User: What surface does this antibody Fv cover on its target, a MerR-family DNA-binding transcriptional regulator from Pseudonocardiaceae?

Target: MKIGELARTTGVSPRLLRYYEEQGLLVSHRVGTGHRRYAADAPTVVGHIRTLLAAGLPTSVIRGVLPCVTGAGPRLHECVVGVLRDQLRGVDERIGALRQTRAALADLLATAEQHHDTDQDVDQDTPDQRQTAPVVRSVA

Starting Fv: VH: EVQLVESGGGLVQPGGSLRLSCAASGFTLSDYWMHWVRQAPGKGLEWVGAIYSEDDITNYADSVKGRFTISADTSKNTAYLQMNSLRAEDTAVYYCARFDEDSVFLIFDYWGQGTLVTVSS VL: DIQMTQSPSSLSASVGDRVTITCRASQVIHIFLAWYQQKPGKAPKLLIYAAAILQSGVPSRFSGSGSGTDFTLTISSLQPEDFATYYCQQNLYLPWTFGQGTKVEIK

Structure prediction before any mutation:
Amino acid sequence: MKIGELARTTGVSPRLLRYYEEQGLLVSHRVGTGHRRYAADAPTVVGHIRTLLAAGLPTSVIRGVLPCVTGAGPRLHECVVGVLRDQLRGVDERIGALRQTRAALADLLATAEQHHDTDQDVDQDTPDQRQTAPVVRSVA
Amino acid sequence: EVQLVESGGGLVQPGGSLRLSCAASGFTLSDYWMHWVRQAPGKGLEWVGAIYSEDDITNYADSVKGRFTISADTSKNTAYLQMNSLRAEDTAVYYCARFDEDSVFLIFDYWGQGTLVTVSS
Amino acid sequence: DIQMTQSPSSLSASVGDRVTITCRASQVIHIFLAWYQQKPGKAPKLLIYAAAILQSGVPSRFSGSGSGTDFTLTISSLQPEDFATYYCQQNLYLPWTFGQGTKVEIK
């Protein structure tokens, strides 16, 4: 099919479809009139590309797993499961780090609000310099 | 400032025709999917169709296919909805909306204020 | 077509209340869900996209959650300007479809 038909059936602009091709995620061939042609399963492949991008996968990872997931169905093949598990583990680790940063900021805010509410310094519950510096830097 | 202004709504008899306009400002209309979404009185939102005018690509909801035609005039930065063979169930406020097409997500980020179409005998 | 079902169809609440609205898709849409607010006589306004990301200029009392088929919009502390109708919308597959709406009214 031509790029215009692919855009019509997917609701994705030709500009974005060309971007997917430039990133190596979508494949076309030049036939006859020199126009680009896409395979009959291209609308399904576009759906997979959008789904994997929405999951936060880098384009390099998506290029590696698309051959495993390309086909008629939305099902993921076993060859991609290991890659997705590794990506999910990395995301879970980042969430854990962000939760620790959030907790530290919440503690600092509570301490500052106690000083404001009492018009007086709060006793030595304020985190020391070593504790706050490393957490702040890891967030930045 | 991004703005969308619909016009051309009014009262029309069943089987009649009406043409709506969506004048865009603050952006180049041909760079975006432009959509029509309608809302019958007291009802929810229904997607009608869209145009990507740079490439003259259109698509339509099944409920309007063959009766409605979407076009654009890029020199006026305006999209159009030609409605033919109108039915009572086409009575609605018609909105035009811009579809922001980032690399991942597709969203209606700007809407016009709408124009009312009433189809009654 | 992907059907979007909201619950409840309407609710009454007071200023300061926590409000929760749910949206269910008839098939998996991953995170391809947007939430819109519509006040009477006005066009819809985008609040949240990608299930949980706030649009620029939207107050932080609004939040979204969910993935797959079940989604939630939460208003943590309802304000007078939040009395409106809320719509979810899927944008994974054509045709683009909306929930039937949830009207949030003053108690």
């Amino acid at each position: 099919m031509k790029i215009g038909e692919l855009a019509r059936t997917t609701g994705v602009s030709p500009r974005l479809l060309r971007y997917y091709e430039e990133q190596g995620l979508l494949v076309s061939h030049r036939v006859g009139t020199g126009h680009r042609r896409y395979a009959a399963d291209a609308p399904t492949v576009v759906g997979h590309i959008r789904t994997l991008l929405a999951a936060g996968l880098p384009t390099s990872v998506i290029r590696g797993v698309l051959p495993c997931v390309t086909g008629a169905g939305p099902r993921l093949h076993e060859c991609v499961v290991g890659v997705l598990r590794d990506q999910l583990r990395g995301v879970d680790e980042r969430i854990g780090a962000l939760r620790q940063t959030r907790a530290a900021l919440a503690d600092l805010l509570a301490t500052a609000e106690q000083h404001h509410d009492t018009d007086q310094d709060v006793d030595q519950d304020t985190p020391d310099q070593r504790q706050t510096a490393p957490v702040v830097r890891s967030v930045a | 400032e991004v703005q969308l202004v619909e016009s051309g709504g009014g009262l029309v008899q069943p089987g009649g025709s009406l043409r709506l306009s969506c004048a865009a400002s603050g952006f180049t209309l041909s760079d975006y999917w432009m959509h029509w979404v309608r809302q019958a009185p007291g009802k929810g939102l229904e997607w009608v169709g869209a145009i990507y005018s740079e490439d003259d690509i259109t698509n339509y909801a099944d409920s309007v296919k063959g009766r409605f035609t979407i076009s654009a005039d890029t020199s006026k930065n305006t999209a159009y909805l030609q409605m033919n063979s109108l039915r009572a169930e086409d009575t609605a406020v018609y909105y035009c909306a811009r579809f922001d097409e980032d690399s991942v997500f597709l969203i209606f980020d700007y809407w016009g204020q709408g124009t009312l179409v009433t189809v009654s005998s | 077509d992907i059907q979007m079902t909201q619950s409840p169809s309407s609710l009454s609440a007071s200023v300061g209340d926590r409000v929760t609205i749910t949206c269910r898709a008839s098939q998996v849409i991953h995170i391809f869900l947007a939430w819109y607010q519509q006040k009477p006589g006005k066009a819809p306004k985008l609040l949240i996209y990608a299930a949980a990301i706030l649009q620029s200029g939207v107050p932080s009392r609004f939040s979204g959650s969910g993935s797959g088929t079940d989604f939630t919009l939460t208003i943590s502390s309802l304000q007078p300007e939040d009395f409106a109708t809320y719509y979810c919308q899927q944008n994974l597959y054509l045709p683009w479809t909306f929930g039937q709406g949830t009207k949030v009214e003053i108690k």

Advisor: It covers two mostly helical patches: Gly4 to Tyr20, including the Gly11 to Ser13 loop, and Arg50 to Ala54. Target residues carry no prefix, while H: and L: mark the binder's heavy and light chains, each numbered sequentially. Every structure here, like every gain, loss or unchanged result, is computed rather than measured. Each step is compared with the parent, the best design so far.

User: H:Leu106 rests against Arg50, and L:Tyr93 has no lasting target contact. Does H:p.Leu106His + L:p.Tyr93Phe improve predicted affinity?

Advisor: Yes, predicted affinity improves, and this becomes the parent. H:His106 stays against Arg50, while L:Phe93 meets Thr9, Thr10 and Pro43. Among other shifts, H:Asp55 gains a salt bridge to Arg18. Neither mutation can take sole credit.

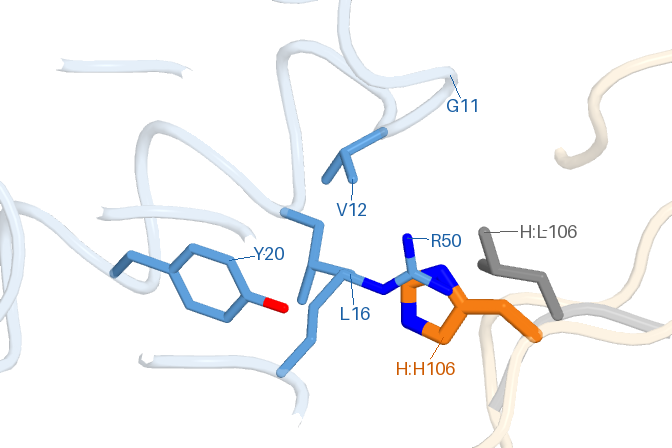
H:p.Leu106His near Tyr20 and Arg50, with the old side chain gray, the new one orange and target residues blue. The close-ups each come from a single predicted structure, whose polar contacts are dashed; the description keeps to bonds found in a majority of the models.

User: L:Phe93 now touches Thr9, Thr10 and Pro43. Is L:p.Phe93Ser predicted to be enhancing, neutral or detrimental?

Advisor: Neutral, so the parent stays. Serine gives up those contacts, which suggests that the ring's packing contributes little.

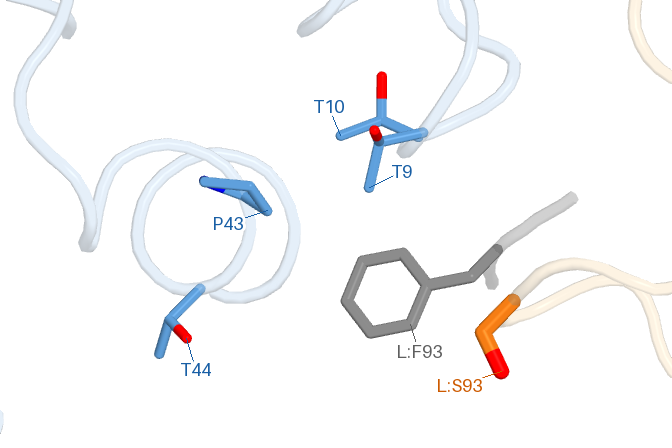
L:p.Phe93Ser beside Thr9, Thr10 and Pro43.

User: L:Leu94 lies against Arg8 and Gly11, with a backbone hydrogen bond to Thr9. Is L:p.Leu94Tyr expected to reinforce the interaction?

Advisor: No, it is expected to undermine it, and leucine stays. Tyrosine keeps the same contacts, though H:Glu101 loses touch with Val12. The larger ring may fit less comfortably, but the contacts offer no clear explanation.

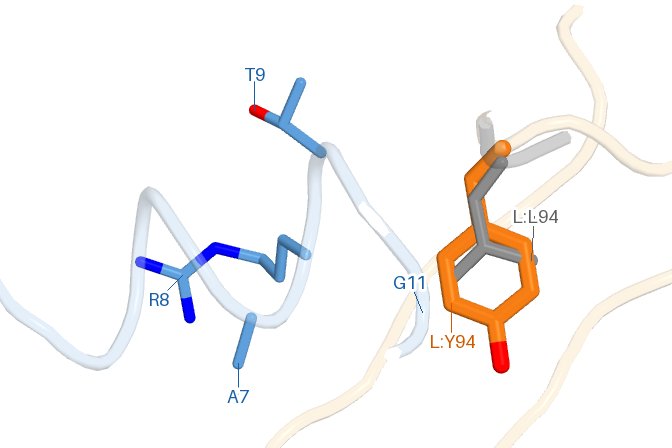
L:p.Leu94Tyr with Arg8, Thr9 and Gly11.

User: H:Glu101 touches Val12, Ser13 and Leu16, hydrogen-bonding to Ser13's backbone and side chain. Is modelled binding lower or higher after H:p.Glu101Leu?

Advisor: Lower, so glutamate remains. Leucine holds no target contact, and H:Trp33 slips off Val12 and Ser13. The carboxylate probably anchors this loop through hydrogen bonds that a hydrocarbon side chain cannot make.

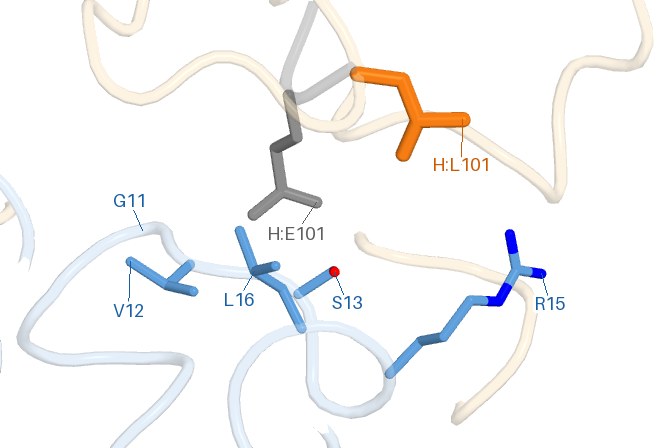
H:p.Glu101Leu near Val12, Ser13 and Leu16.

User: H:Phe105 leans on Ala54. Does H:p.Phe105Met improve computed affinity?

Advisor: No, computed affinity is steady, and the parent stands. Methionine loses the Ala54 contact, and H:Val104 leaves Leu53, so this packing seems dispensable.

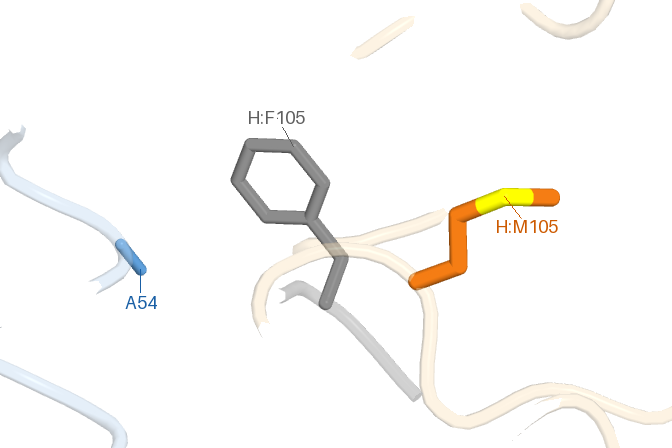
H:p.Phe105Met beside Ala54.

User: H:His106 sits against Arg50, to which the L:Asn91 backbone hydrogen-bonds. How would you classify H:p.His106Phe + L:p.Asn91Thr?

Advisor: Detrimental in the prediction, and both are discarded. H:Phe106 touches Val12 and Leu16 as well as Arg50, and L:Thr91 keeps the backbone bond. The charged Arg50 may prefer a polar neighbor to added hydrophobic packing, but either mutation could be responsible.

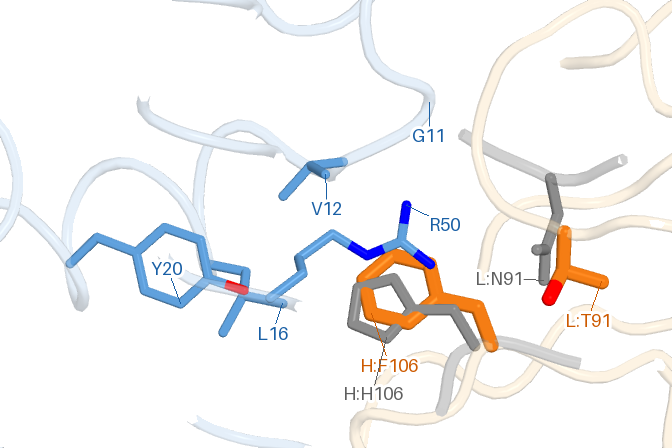
H:p.His106Phe + L:p.Asn91Thr around Val12, Leu16 and Arg50.

User: L:Phe32 covers Arg50 and Thr51, and the L:Leu92 backbone hydrogen-bonds to Arg50. Is L:p.Phe32Ser + L:p.Leu92Tyr likely to reinforce the modelled interaction?

Advisor: No, it is predicted to weaken it greatly, so the parent stays. L:Ser32 makes no stable contact, and L:Tyr92 touches Gly47 without the Arg50 bond. Stripping the aromatic cover from this helix is a plausible cause, although the bulky tyrosine may contribute.

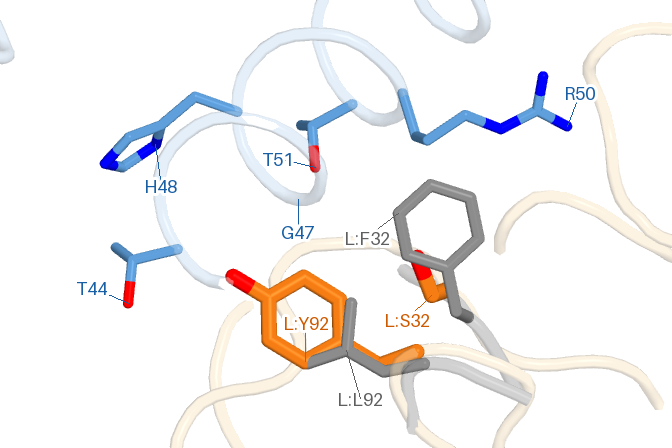
L:p.Phe32Ser + L:p.Leu92Tyr with Gly47, Arg50 and Thr51.

User: H:Asp102 only grazes Arg15. Is predicted binding lower or higher after H:p.Asp102Ser?

Advisor: Higher, making this the new parent. Serine has no persistent contact, and L:Leu92 loses its backbone bond to Arg50, so the contacts do not explain the gain. One possibility is that aspartate pays a cost for shedding water without forming a firm salt bridge.

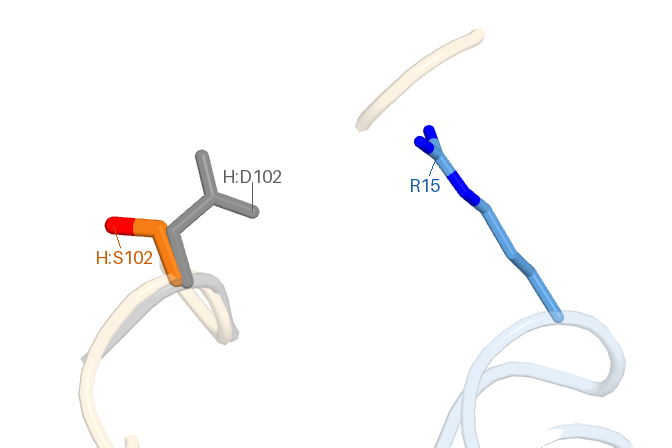
H:p.Asp102Ser near Arg15.

User: H:Trp33 spans Ala7, Gly11, Val12 and Ser13, hydrogen-bonding to the Gly11 backbone. Does H:p.Trp33Tyr improve modelled affinity?

Advisor: No, modelled affinity drops, and tryptophan stays. Tyrosine still covers Gly11 to Ser13 but bonds to the Ala7 backbone instead, while H:Ile57 loses Pro14. Its differently placed hydrogen-bond donor may seat the surrounding residues less well.

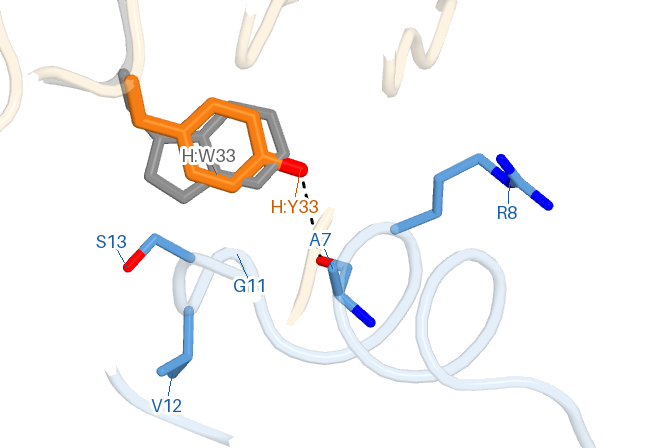
H:p.Trp33Tyr with Ala7, Gly11, Val12 and Ser13.

User: L:Leu54 makes no regular contact with the target. Is the computed effect of L:p.Leu54Val enhancing, neutral or detrimental?

Advisor: Neutral, and it is not kept. Valine does not engage the target either, which probably explains the indifference.

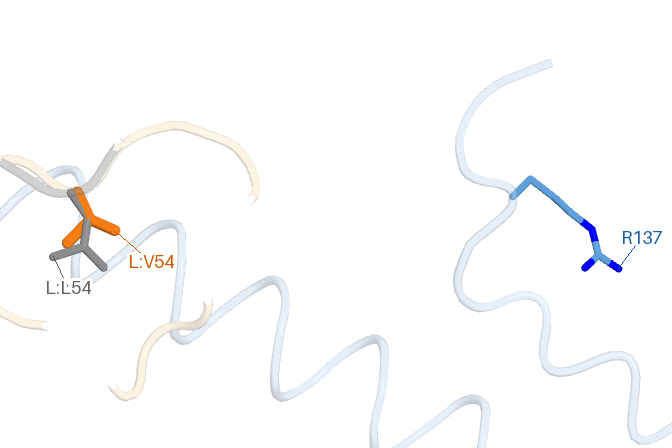
L:p.Leu54Val with the target's Arg137.

User: L:Phe32 lies over Arg50 and Thr51. Is L:p.Phe32Trp expected to reinforce the interaction?

Advisor: Yes, it is predicted to, and this becomes the parent. Tryptophan keeps both contacts, reaches Ala54 and hydrogen-bonds to Thr51. The indole seems to suit this helix by offering a broader face and an NH donor that phenylalanine lacks.

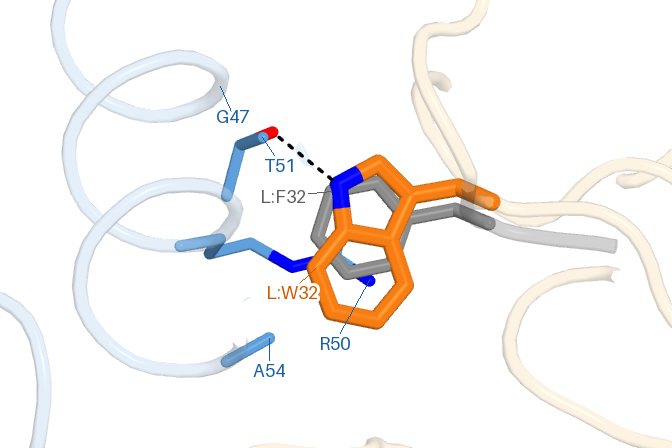
L:p.Phe32Trp beside Arg50, Thr51 and Ala54.

User: H:Trp33 covers Ala7 and Gly11 to Ser13, bonding to Gly11, while H:Asn59 touches Arg8 and bonds to its backbone. Is computed binding lower or higher after H:p.Trp33Leu + H:p.Asn59Val?

Advisor: Neither; it is essentially the same, and the parent stays. H:Leu33 touches only Ser13, H:Val59 rests on Arg8, and both hydrogen bonds disappear. However, H:Tyr52 now meets Ala7 and Gly11 and bonds to the Ala7 backbone. It may compensate by using space that leucine frees and a tyrosine would still fill.

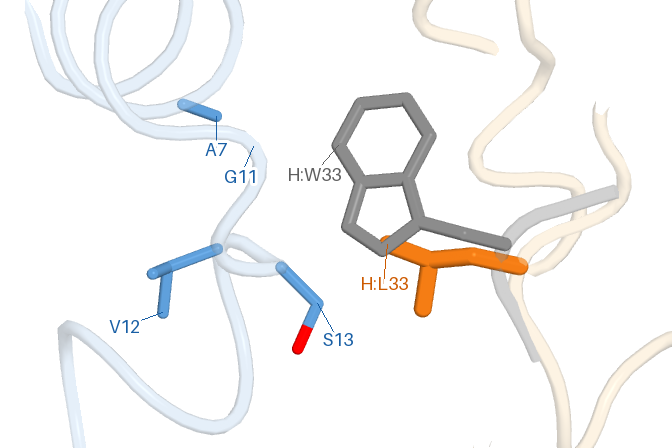
H:p.Trp33Leu near Ala7, Gly11 and Ser13.

User: H:Asn59 touches and bonds to Arg8, while L:Leu92 just brushes Thr10, Gly47 and Arg50. Does H:p.Asn59Arg + L:p.Leu92Ile improve predicted affinity?

Advisor: No, predicted affinity holds level, and neither is adopted. Arginine preserves the Arg8 packing and backbone bond, and isoleucine settles against Gly47. Different polar side chains can apparently serve that backbone.

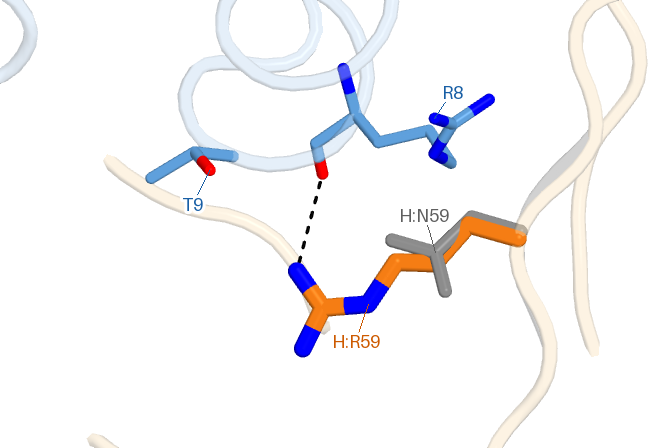
H:p.Asn59Arg beside Arg8 and Thr9.

User: The framework residue L:Tyr49 has no sustained target contact. How would you classify L:p.Tyr49Lys?

Advisor: Neutral in the prediction, so tyrosine remains. Lysine also stays off the target. H:Asn59 loses its packing against Arg8 and H:His106 a hydrogen bond to Arg50, apparently at little cost.

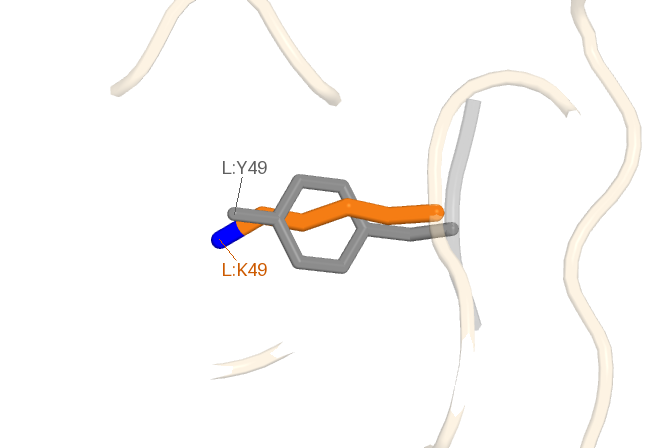
L:p.Tyr49Lys, with no target residue near enough to draw.

User: L:Leu92 skims Thr10, Gly47 and Arg50. Is L:p.Leu92Ile alone likely to reinforce the modelled interaction?

Advisor: No, it is predicted to leave it as is, and the parent stands. Isoleucine again meets Gly47. This suggests that its earlier pairing with H:p.Asn59Arg hides no gain cancelled by a loss.

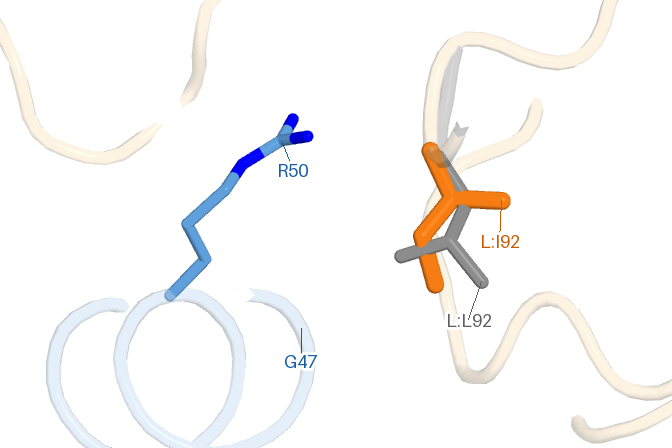
L:p.Leu92Ile near Gly47 and Arg50.

User: Which design is best overall?

Advisor: The one carrying H:p.Asp102Ser + H:p.Leu106His + L:p.Phe32Trp + L:p.Tyr93Phe. It is predicted to be far better than the start, with a confidently modelled interface.

Final Fv: VH: EVQLVESGGGLVQPGGSLRLSCAASGFTLSDYWMHWVRQAPGKGLEWVGAIYSEDDITNYADSVKGRFTISADTSKNTAYLQMNSLRAEDTAVYYCARFDESSVFHIFDYWGQGTLVTVSS VL: DIQMTQSPSSLSASVGDRVTITCRASQVIHIWLAWYQQKPGKAPKLLIYAAAILQSGVPSRFSGSGSGTDFTLTISSLQPEDFATYYCQQNLFLPWTFGQGTKVEIK

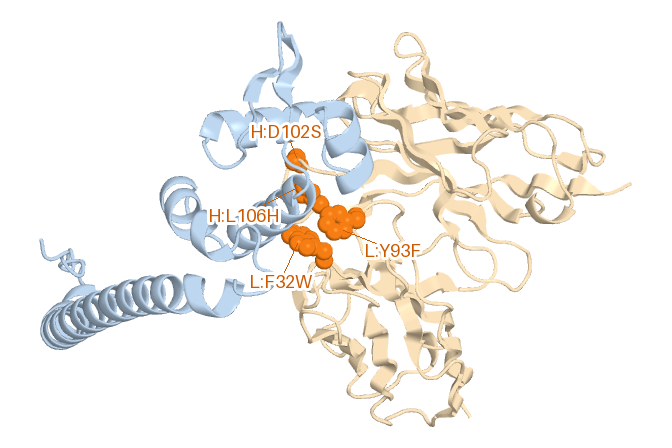
The final complex, with the target pale blue, the binder pale orange and side chains that differ from the start as orange spheres.

User: What does this target want from a binder?

Advisor: The predictions favor a hydrogen-bonding carboxylate at H:Glu101 for Ser13, and a broad aromatic with a donor at L:Trp32 for Arg50, Thr51 and Ala54. They prefer leucine to tyrosine at L:94, and small, uncharged serine to aspartate at H:102. H:Trp33 suits the Gly11 loop better than tyrosine, although leucine is tolerated alongside H:Val59. Around Arg50 they favor polar H:His106 with L:Asn91, though neither is tested alone.

They disfavor making H:101 hydrophobic, combining H:Phe106 with L:Thr91, and especially combining L:Ser32 with L:Tyr92. Positions H:105, L:49, L:54 and L:93 tolerate the single substitutions tried. Extra packing alone is an unreliable guide here; the predictions favor side chains that fit while also satisfying the target's polar groups.